Researcher: How does a small helical binder hold on to a site made largely of loops, where exposed backbone needs hydrogen-bond partners and hydrophobic side chains need cover? The target is a pirin family protein from an uncultured Jatrophihabitans species, possibly just one domain, and the binder has 66 residues.

Target: MIVRAGERFRTDTPDYVTLHCFSSGAHYDADRLAWGPVVAVDEHLVPPGGGFDWHPHRGVHIVSWVLNGALRHKDSTGAVHSVEPGQLFVQSTGDGLRHRETNASDATPLRMVQIMVLGVAAQSAGAADVPAQVGPVTVDVVQGAVHVADGLVFGTRGSRAGDLSDEDTALDGEALVLHMTEAASPAPS

Starting binder: MDELFGKRIEELGIKNYTEEDLSALYIVFKILLKYERGFLTKEELVEHAKKDPDAFDRFVEILKKQ

Predicted complex (target, then binder):
């Protein structure tokens, strides 16, 4: 599966623009439904004053990677986080929560990548060390001139920016790289 | 993901299916799972089903044969 940056679906509202690698909302392609447990790889462009109002999620892990600006993240447990470039932010939704995601700035556009991974775990939210265990996948951030032979690769900066691939990928810049972990393995140590 | 879909197949009592049936099951299960997790509204689920009638019609036929 290869989705080039220009092939992504676009949702455009007054409060945000989202570029979707996978089928989402009214956008449908049977070949772009999911990669294993990964059901969304989205790039959000959020103007000052914009964002996503309170909405629910359950049974997913939500990974956020800010490219420009800052995200203000609130959830129904009362947690509040400011997410800035260079931190991988992971929220596990457990059996259900609501969250609100807004541009933290009144002047600077927010640009971020958001990945949704199916899985049920205890609710949590915070910055993660890379590579991060996110349900049945690891999420890593790679930089520079690299070659990825396996996994799901989403380019964030440089030669592959906006491209999604699960095939052999040569890139120069920055990417998020996801690998499946063994589903039948004992709990990791 | 295949483990989750294998469990769903067992829960639905689906015992007899071809490899072509499995393709339709995976499409339908992925769409239903996205609805269950809040990625699709009910209206959007219906729109996906309309855009892939072959997968959903085959899913119904598989259920009828069980």
């Amino acid at each position: 599966m290869i989705v080039r940056a220009g092939e992504r679906f676009r949702t455009d509202t007054p409060d945000y623009v989202t570029l979707h690698c996978f089928s989402s909302g009214a956008h449908y392609d049977a070949d772009r439904l999911a990669w294993g447990p990964v059901v969304a790889v989205d790039e959000h462009l959020v103007p000052p004053g914009g964002g996503f109002d309170w909405h629910p999620h359950r049974g997913v892990h939500i990974v956020s990677w800010v490219l420009n600006g800052a995200l203000r993240h609130k959830d129904s447990t009362g947690a509040v986080h400011s997410v800035e470039p260079g931190q991988l932010f992971v929220q596990s939704t457990g059996d259900g929560l609501r969250h609100r995601e807004t541009n933290a700035s009144d002047a600077t556009p927010l640009r971020m990548v958001q990945i949704m991974v199916l899985g049920v775990a205890a609710q949590s939210a915070g910055a993660a060390d890379v590579p991060a265990q996110v349900g049945p996948v690891t999420v890593d951030v790679v930089q520079g001139a690299v070659h990825v032979a396996d996994g799901l690769v989403f380019g964030t900066r440089g030669s592959r920016a906006g491209d999604l691939s699960d095939e052999d990928t040569a890139l120069d810049g920055e990417a998020l790289v996801l690998h499946m972990t063994e589903a039948a393995s004992p709990a990791p140590s | 993901m295949d483990e989750l879909f294998g469990k769903r197949i067992e829960e639905l009592g689906i015992k007899n299916y071809t490899e072509e049936d499995l393709s339709a099951l995976y499409i339908v299960f992925k769409i239903l799972l996205k609805y269950e997790r809040g990625f699709l509204t009910k209206e959007e689920l219906v729109e996906h089903a309309k855009k892939d009638p072959d997968a959903f019609d085959r899913f119904v036929e598989i259920l009828k044969k069980q």

Modeller: The binder's second helix lies against target L33 and L118, and its third against the loop around target Y28. All structures and binding outcomes here are computational estimates, and none has been measured.

Researcher: What about binder changes L33I and D52N? The leucine rests on target L118, and the aspartate touches and hydrogen-bonds to target Y28.

Modeller: Predicted affinity falls sharply, and the starting binder remains the working design. No reliable bound arrangement emerges. Isoleucine branches closer to the backbone and asparagine removes a charge, so either might be responsible.

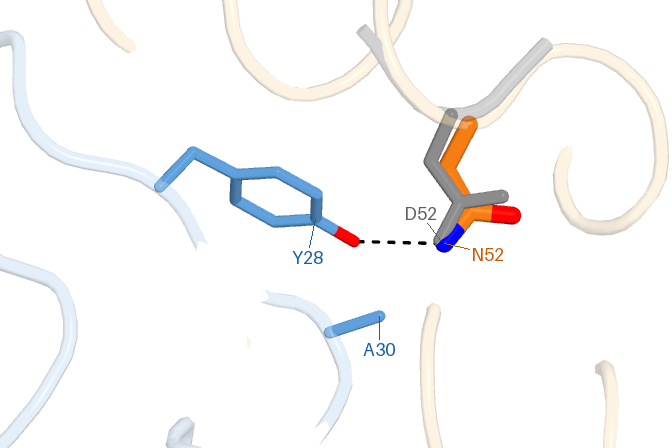
Binder D52N beside target Y28 and A30, with the old side chain gray, the new one orange and target residues blue. The close-ups each come from a single predicted structure, whose polar contacts are dashed; some don't hold up in repeat predictions, and the text doesn't count them.

Researcher: Consider R37N, F39K and H48I. Binder R37 lies along target R58, G59 and V60, bonding to the G59 backbone despite the like charge on R58. Binder F39 contacts target V39, V60 and M116, and binder H48 meets target Y28.

Modeller: This mutant scores below the working design and is dropped. N37 hydrogen-bonds to target H57 and the R58 backbone, K39 forms a salt bridge with target D42, and I48 still meets Y28. But the binder shifts, losing contacts from its K30, I31 and E36, which may outweigh the new polar pairs.

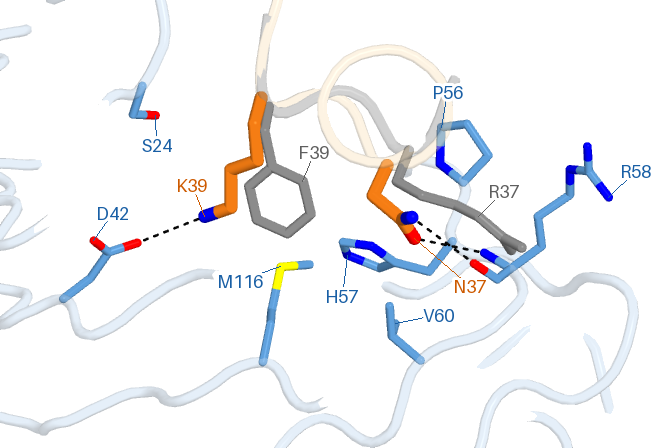
R37N and F39K near target D42, H57, R58, V60 and M116, with the old binder laid onto the new pose.

Researcher: And F39Y alone, adding a hydroxyl to the ring against target V39, V60 and M116?

Modeller: It is predicted to be harmless, with no real gain, so F39 stays. Tyrosine keeps target V39 and M116 but leaves V60, while binder R37 reaches target L118. The patch seems to tolerate a hydroxyl without rewarding it.

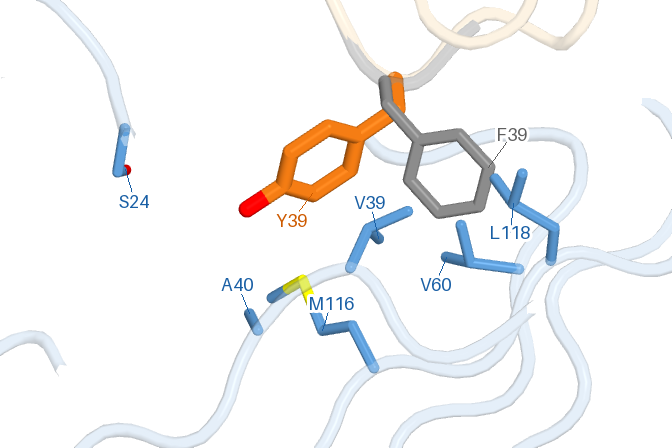
F39Y near target V39, V60 and M116, with the old binder laid onto the new pose.

Researcher: Take L4E with H48Y. Binder L4 has no lasting target contact, and H48 touches target Y28.

Modeller: Predicted affinity rises, and both changes enter the working design. Y48 lies against target S23, H27 and Y28 and hydrogen-bonds to the backbone of S24, G25 and H27. E4 makes no consistent contact. Tyrosine is the likelier contributor, its ring covering the loop while its hydroxyl reaches the backbone, though the pair isn't separated.

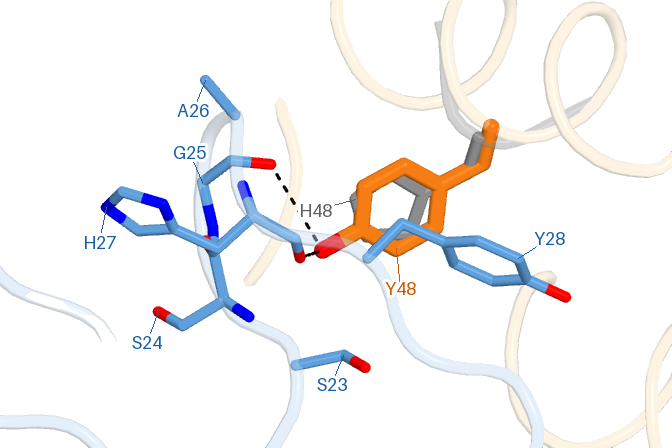
H48Y beside the target loop from S23 to Y28.

Researcher: How do E10F, K34E and K51E fare? Binder E10 has no regular partner. K34 touches target L33 and bonds to the backbone of target S23, L33 and V39, while K51 bonds to the target's A26 backbone and leans on Y28.

Modeller: They are predicted to be very harmful, and none is kept. The binder finds no dependable placement. Lysine can donate hydrogen bonds to backbone carbonyls and glutamate cannot, so both charge reversals are suspects.

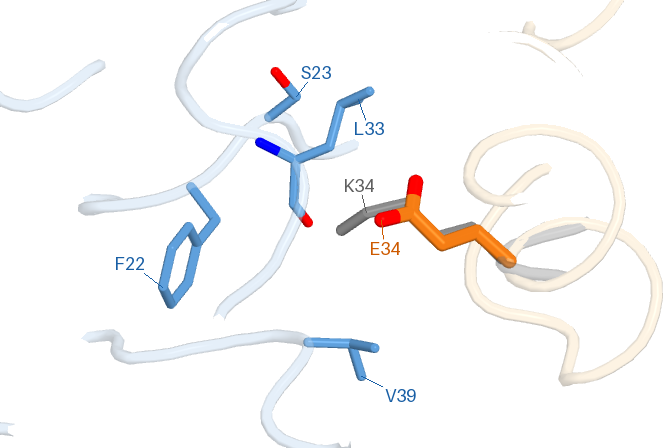
K34E near target F22, S23, L33 and V39, with the mutant laid onto the earlier pose.

Researcher: Suppose we take I27Y, K30V and D52Y. Binder I27 contacts target A30 and L33, K30 lies on target L33 and A34 and bonds to the G36 backbone, and D52 bonds to target Y28.

Modeller: Predicted affinity decreases steeply, so the working design stands. With no trustworthy complex, I can only infer that the tyrosines crowd the surface, or that valine is too short to replace lysine and lacks its amine.

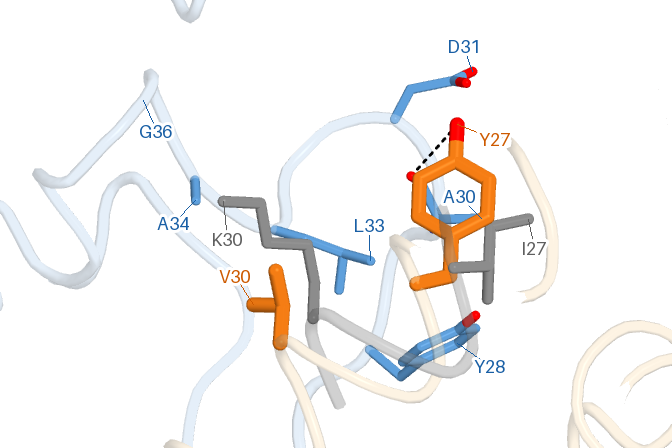
I27Y and K30V near target Y28, A30, L33, A34 and G36.

Researcher: What of L33P and D52N, at the binder positions facing target L118 and Y28?

Modeller: The pair scores far below the working design and is discarded, with its binding position unresolved. Proline lacks the backbone NH that a helix uses and could distort this one. D52N has also appeared in another heavy loss, so it remains under suspicion.

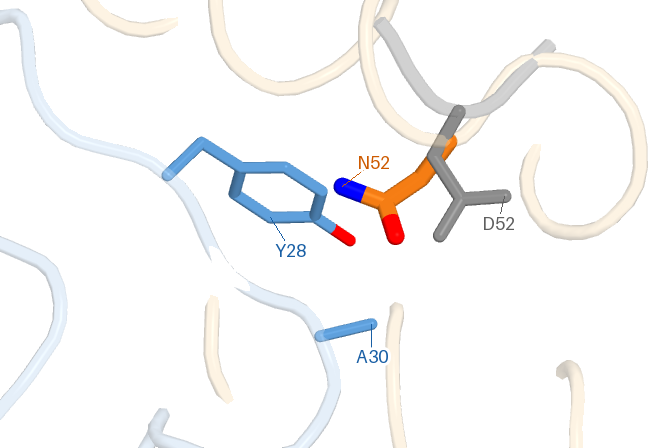
D52N near target Y28 and A30, with the mutant laid onto the earlier pose.

Researcher: What does K34F do by itself? That lysine bonds to the backbone of target S23, L33 and V39.

Modeller: Predicted affinity falls a long way, and K34 stays. No convincing complex forms, and here a single change is responsible. Phenylalanine could suit the hydrophobic neighbours, but it is bulkier and cannot donate hydrogen bonds, probably leaving those backbone groups unsatisfied.

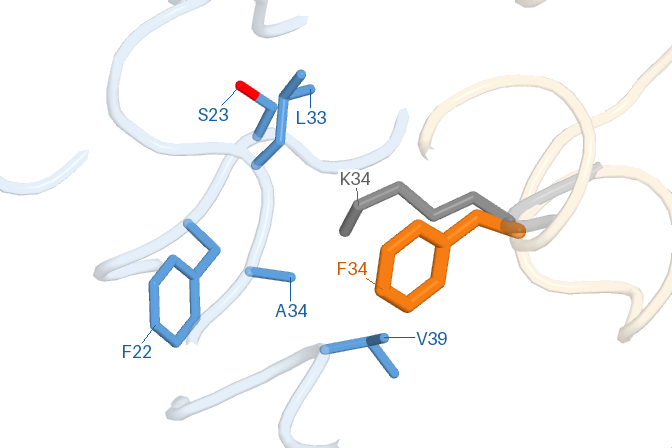
K34F near target F22, S23, L33 and V39, with the mutant laid onto the earlier pose.

Researcher: How about I27N and D52E? Binder I27 sits on target A30 and L33, and D52 pairs with target Y28.

Modeller: Together they are predicted to be harmful and are left out. E52 preserves the bond to Y28, while N27 keeps only target L33. Binder K30 and K51 lose their bonds to the target backbone. The longer acid or the polar amide may nudge the helices, but the contacts don't say which.

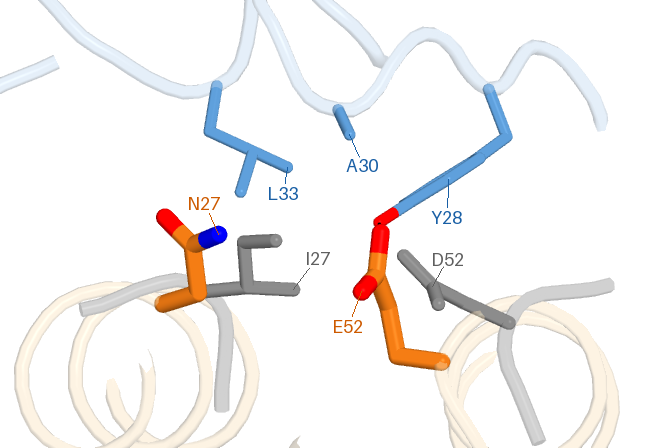
I27N and D52E near target Y28, A30 and L33.

Researcher: And Y48Q, replacing the binder tyrosine that spans the target loop from S23 to Y28?

Modeller: Predicted affinity decreases, so tyrosine is retained. Glutamine still touches target Y28 and bonds to the G25 backbone, but gives up S23, S24 and H27. Binder K34 also loses its bond to target V39. A flexible amide apparently cannot replace the broad ring and its hydroxyl.

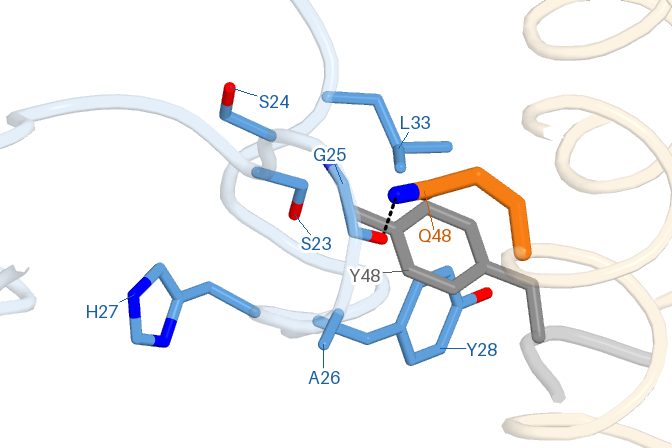
Y48Q beside target S23, S24, G25, H27 and Y28.

Researcher: Now K30E, E44Q and Y48L. Binder K30 contacts target L33, A34 and G36, E44 rests on target G25, and Y48 covers the loop around it.

Modeller: This mutant scores well below the working design, which is unchanged. It has no credible docking position. Leucine cannot make tyrosine's hydrogen bonds, and glutamate cannot donate one as lysine does, but neither effect is isolated from E44Q.

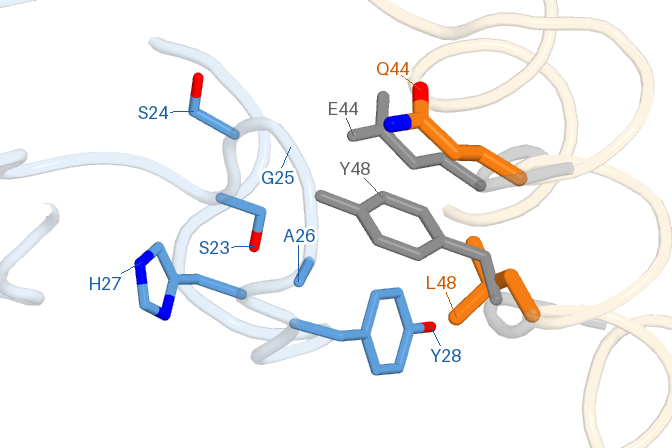
Y48L and E44Q near target S23 to Y28, with the mutant laid onto the earlier pose.

Researcher: What happens with K34Q and F39V? Binder K34 bonds to the target backbone, and F39 covers target V39, V60 and M116.

Modeller: Predicted affinity drops heavily, no clear pose remains, and the pair is set aside. Glutamine can donate hydrogen bonds but is shorter than lysine and uncharged. That fits a need for lysine, although the smaller valine could contribute.

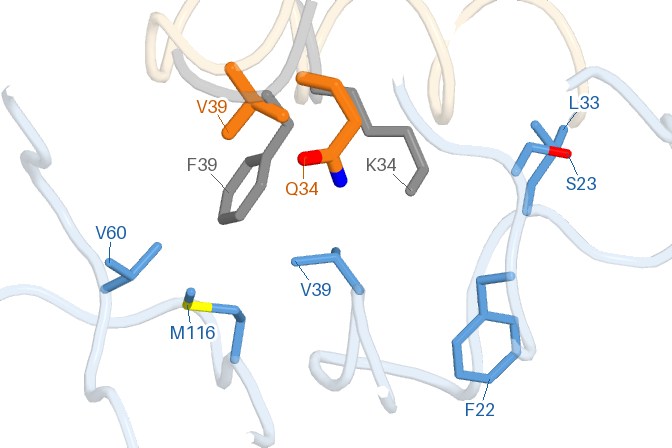
K34Q and F39V near target S23, L33, V39, V60 and M116, with the mutant laid onto the earlier pose.

Researcher: What about binder L33I alone, where leucine contacts target L118?

Modeller: It is predicted to be helpful and joins the working design. Isoleucine keeps L118. Binder Y26 and F39 gain bonds to the backbone of target A34 and G25 respectively, and binder L40 meets target S24, while I27 and K51 lose contacts. Branching may reseat the helix. This points toward D52N in the earlier L33I mutant, although that one also lacked E4 and Y48.

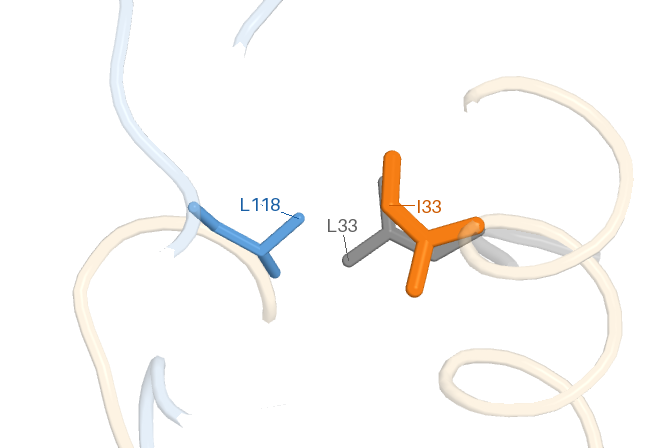
Binder L33I beside target L118.

Researcher: Consider D2F, F5Y and F39V. Binder D2 only grazes target G36, P37 and A187, and F5 brushes A187. F39 covers target V39, V60 and M116, with a backbone bond to G25.

Modeller: Predicted affinity increases, and all three are carried forward. F2 settles onto target G36, P37 and L118, while Y5 and binder V39 make only glancing contacts. Binder K51 regains its bond to target A26, though Y26 and K30 lose their backbone bonds. The new hydrophobic cover from F2 plausibly drives the gain. Valine's tolerance here also points toward K34Q in the earlier pairing.

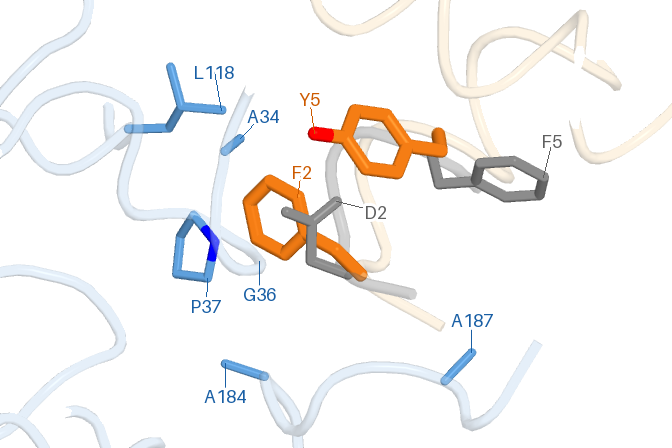
D2F and F5Y near target A34, G36, P37, L118 and A187.

Researcher: And binder S23K, I27T and F29L? Of these, only I27 has a persistent contact, with target L33.

Modeller: Predicted affinity is about level, so the working design is kept. K23 and L29 have no steady partners, and T27 just skims target Y28, A30 and L33. Close contact at binder position 27 seems dispensable in this setting.

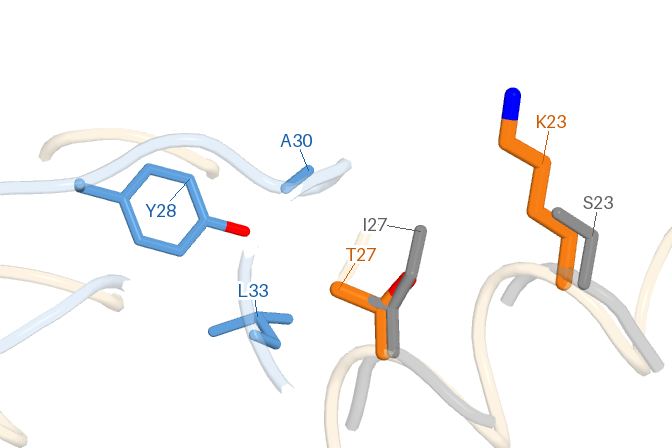
Binder I27T and S23K, with target Y28, A30 and L33.

Researcher: What about F2D, V39F and Y48R? Binder F2 covers target G36, P37 and L118, binder V39 lightly touches the patch around target M116, and Y48 spans the target's S23 to Y28 loop.

Modeller: They are predicted to be severely harmful and are not adopted. No reliable complex appears. D2 and F39 both occur in earlier designs that dock, so suspicion falls on arginine, which may fit the loop poorly. Losing F2's cover could add to that.

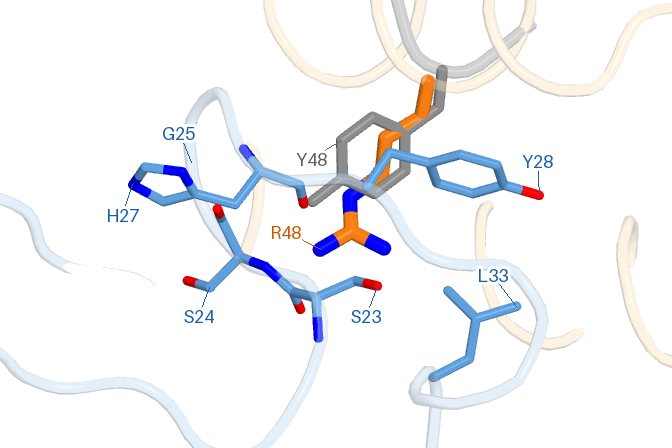
Y48R near target S23, S24, G25, H27 and Y28, with the mutant laid onto the earlier pose.

Researcher: Which design is best overall?

Modeller: The one carrying D2F, L4E, F5Y, L33I, F39V and H48Y. It scores far above the start in predicted affinity, and its interface is modelled with confidence.

Final binder: MFEEYGKRIEELGIKNYTEEDLSALYIVFKILIKYERGVLTKEELVEYAKKDPDAFDRFVEILKKQ

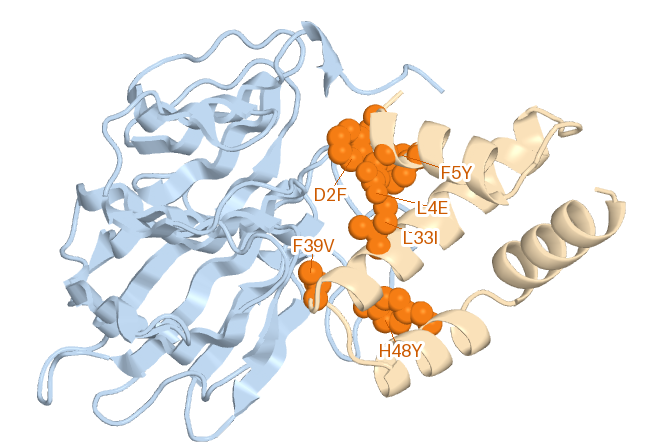
The final complex, with the target pale blue, the binder pale orange and side chains that differ from the start as orange spheres.

Researcher: So what does this target want from a binder?

Modeller: The predictions favor hydrogen bonds to its exposed backbone, surrounded by hydrophobic cover. The clearest cases are binder K34, reaching the backbone of target S23, L33 and V39, and binder Y48, spanning the loop from S23 to Y28. They also favor isoleucine at binder 33 against target L118 and, less certainly, phenylalanine at binder 2 over target G36, P37 and L118.

Binder K30, R37, K51 and D52 are worth preserving, though none is changed alone. Positions 27 and 39 can accept smaller side chains in some combinations. The predictions argue against replacing K34 or Y48 and, more tentatively, against proline in the second helix, acids in place of the backbone-binding lysines, and loss of the acid facing target Y28.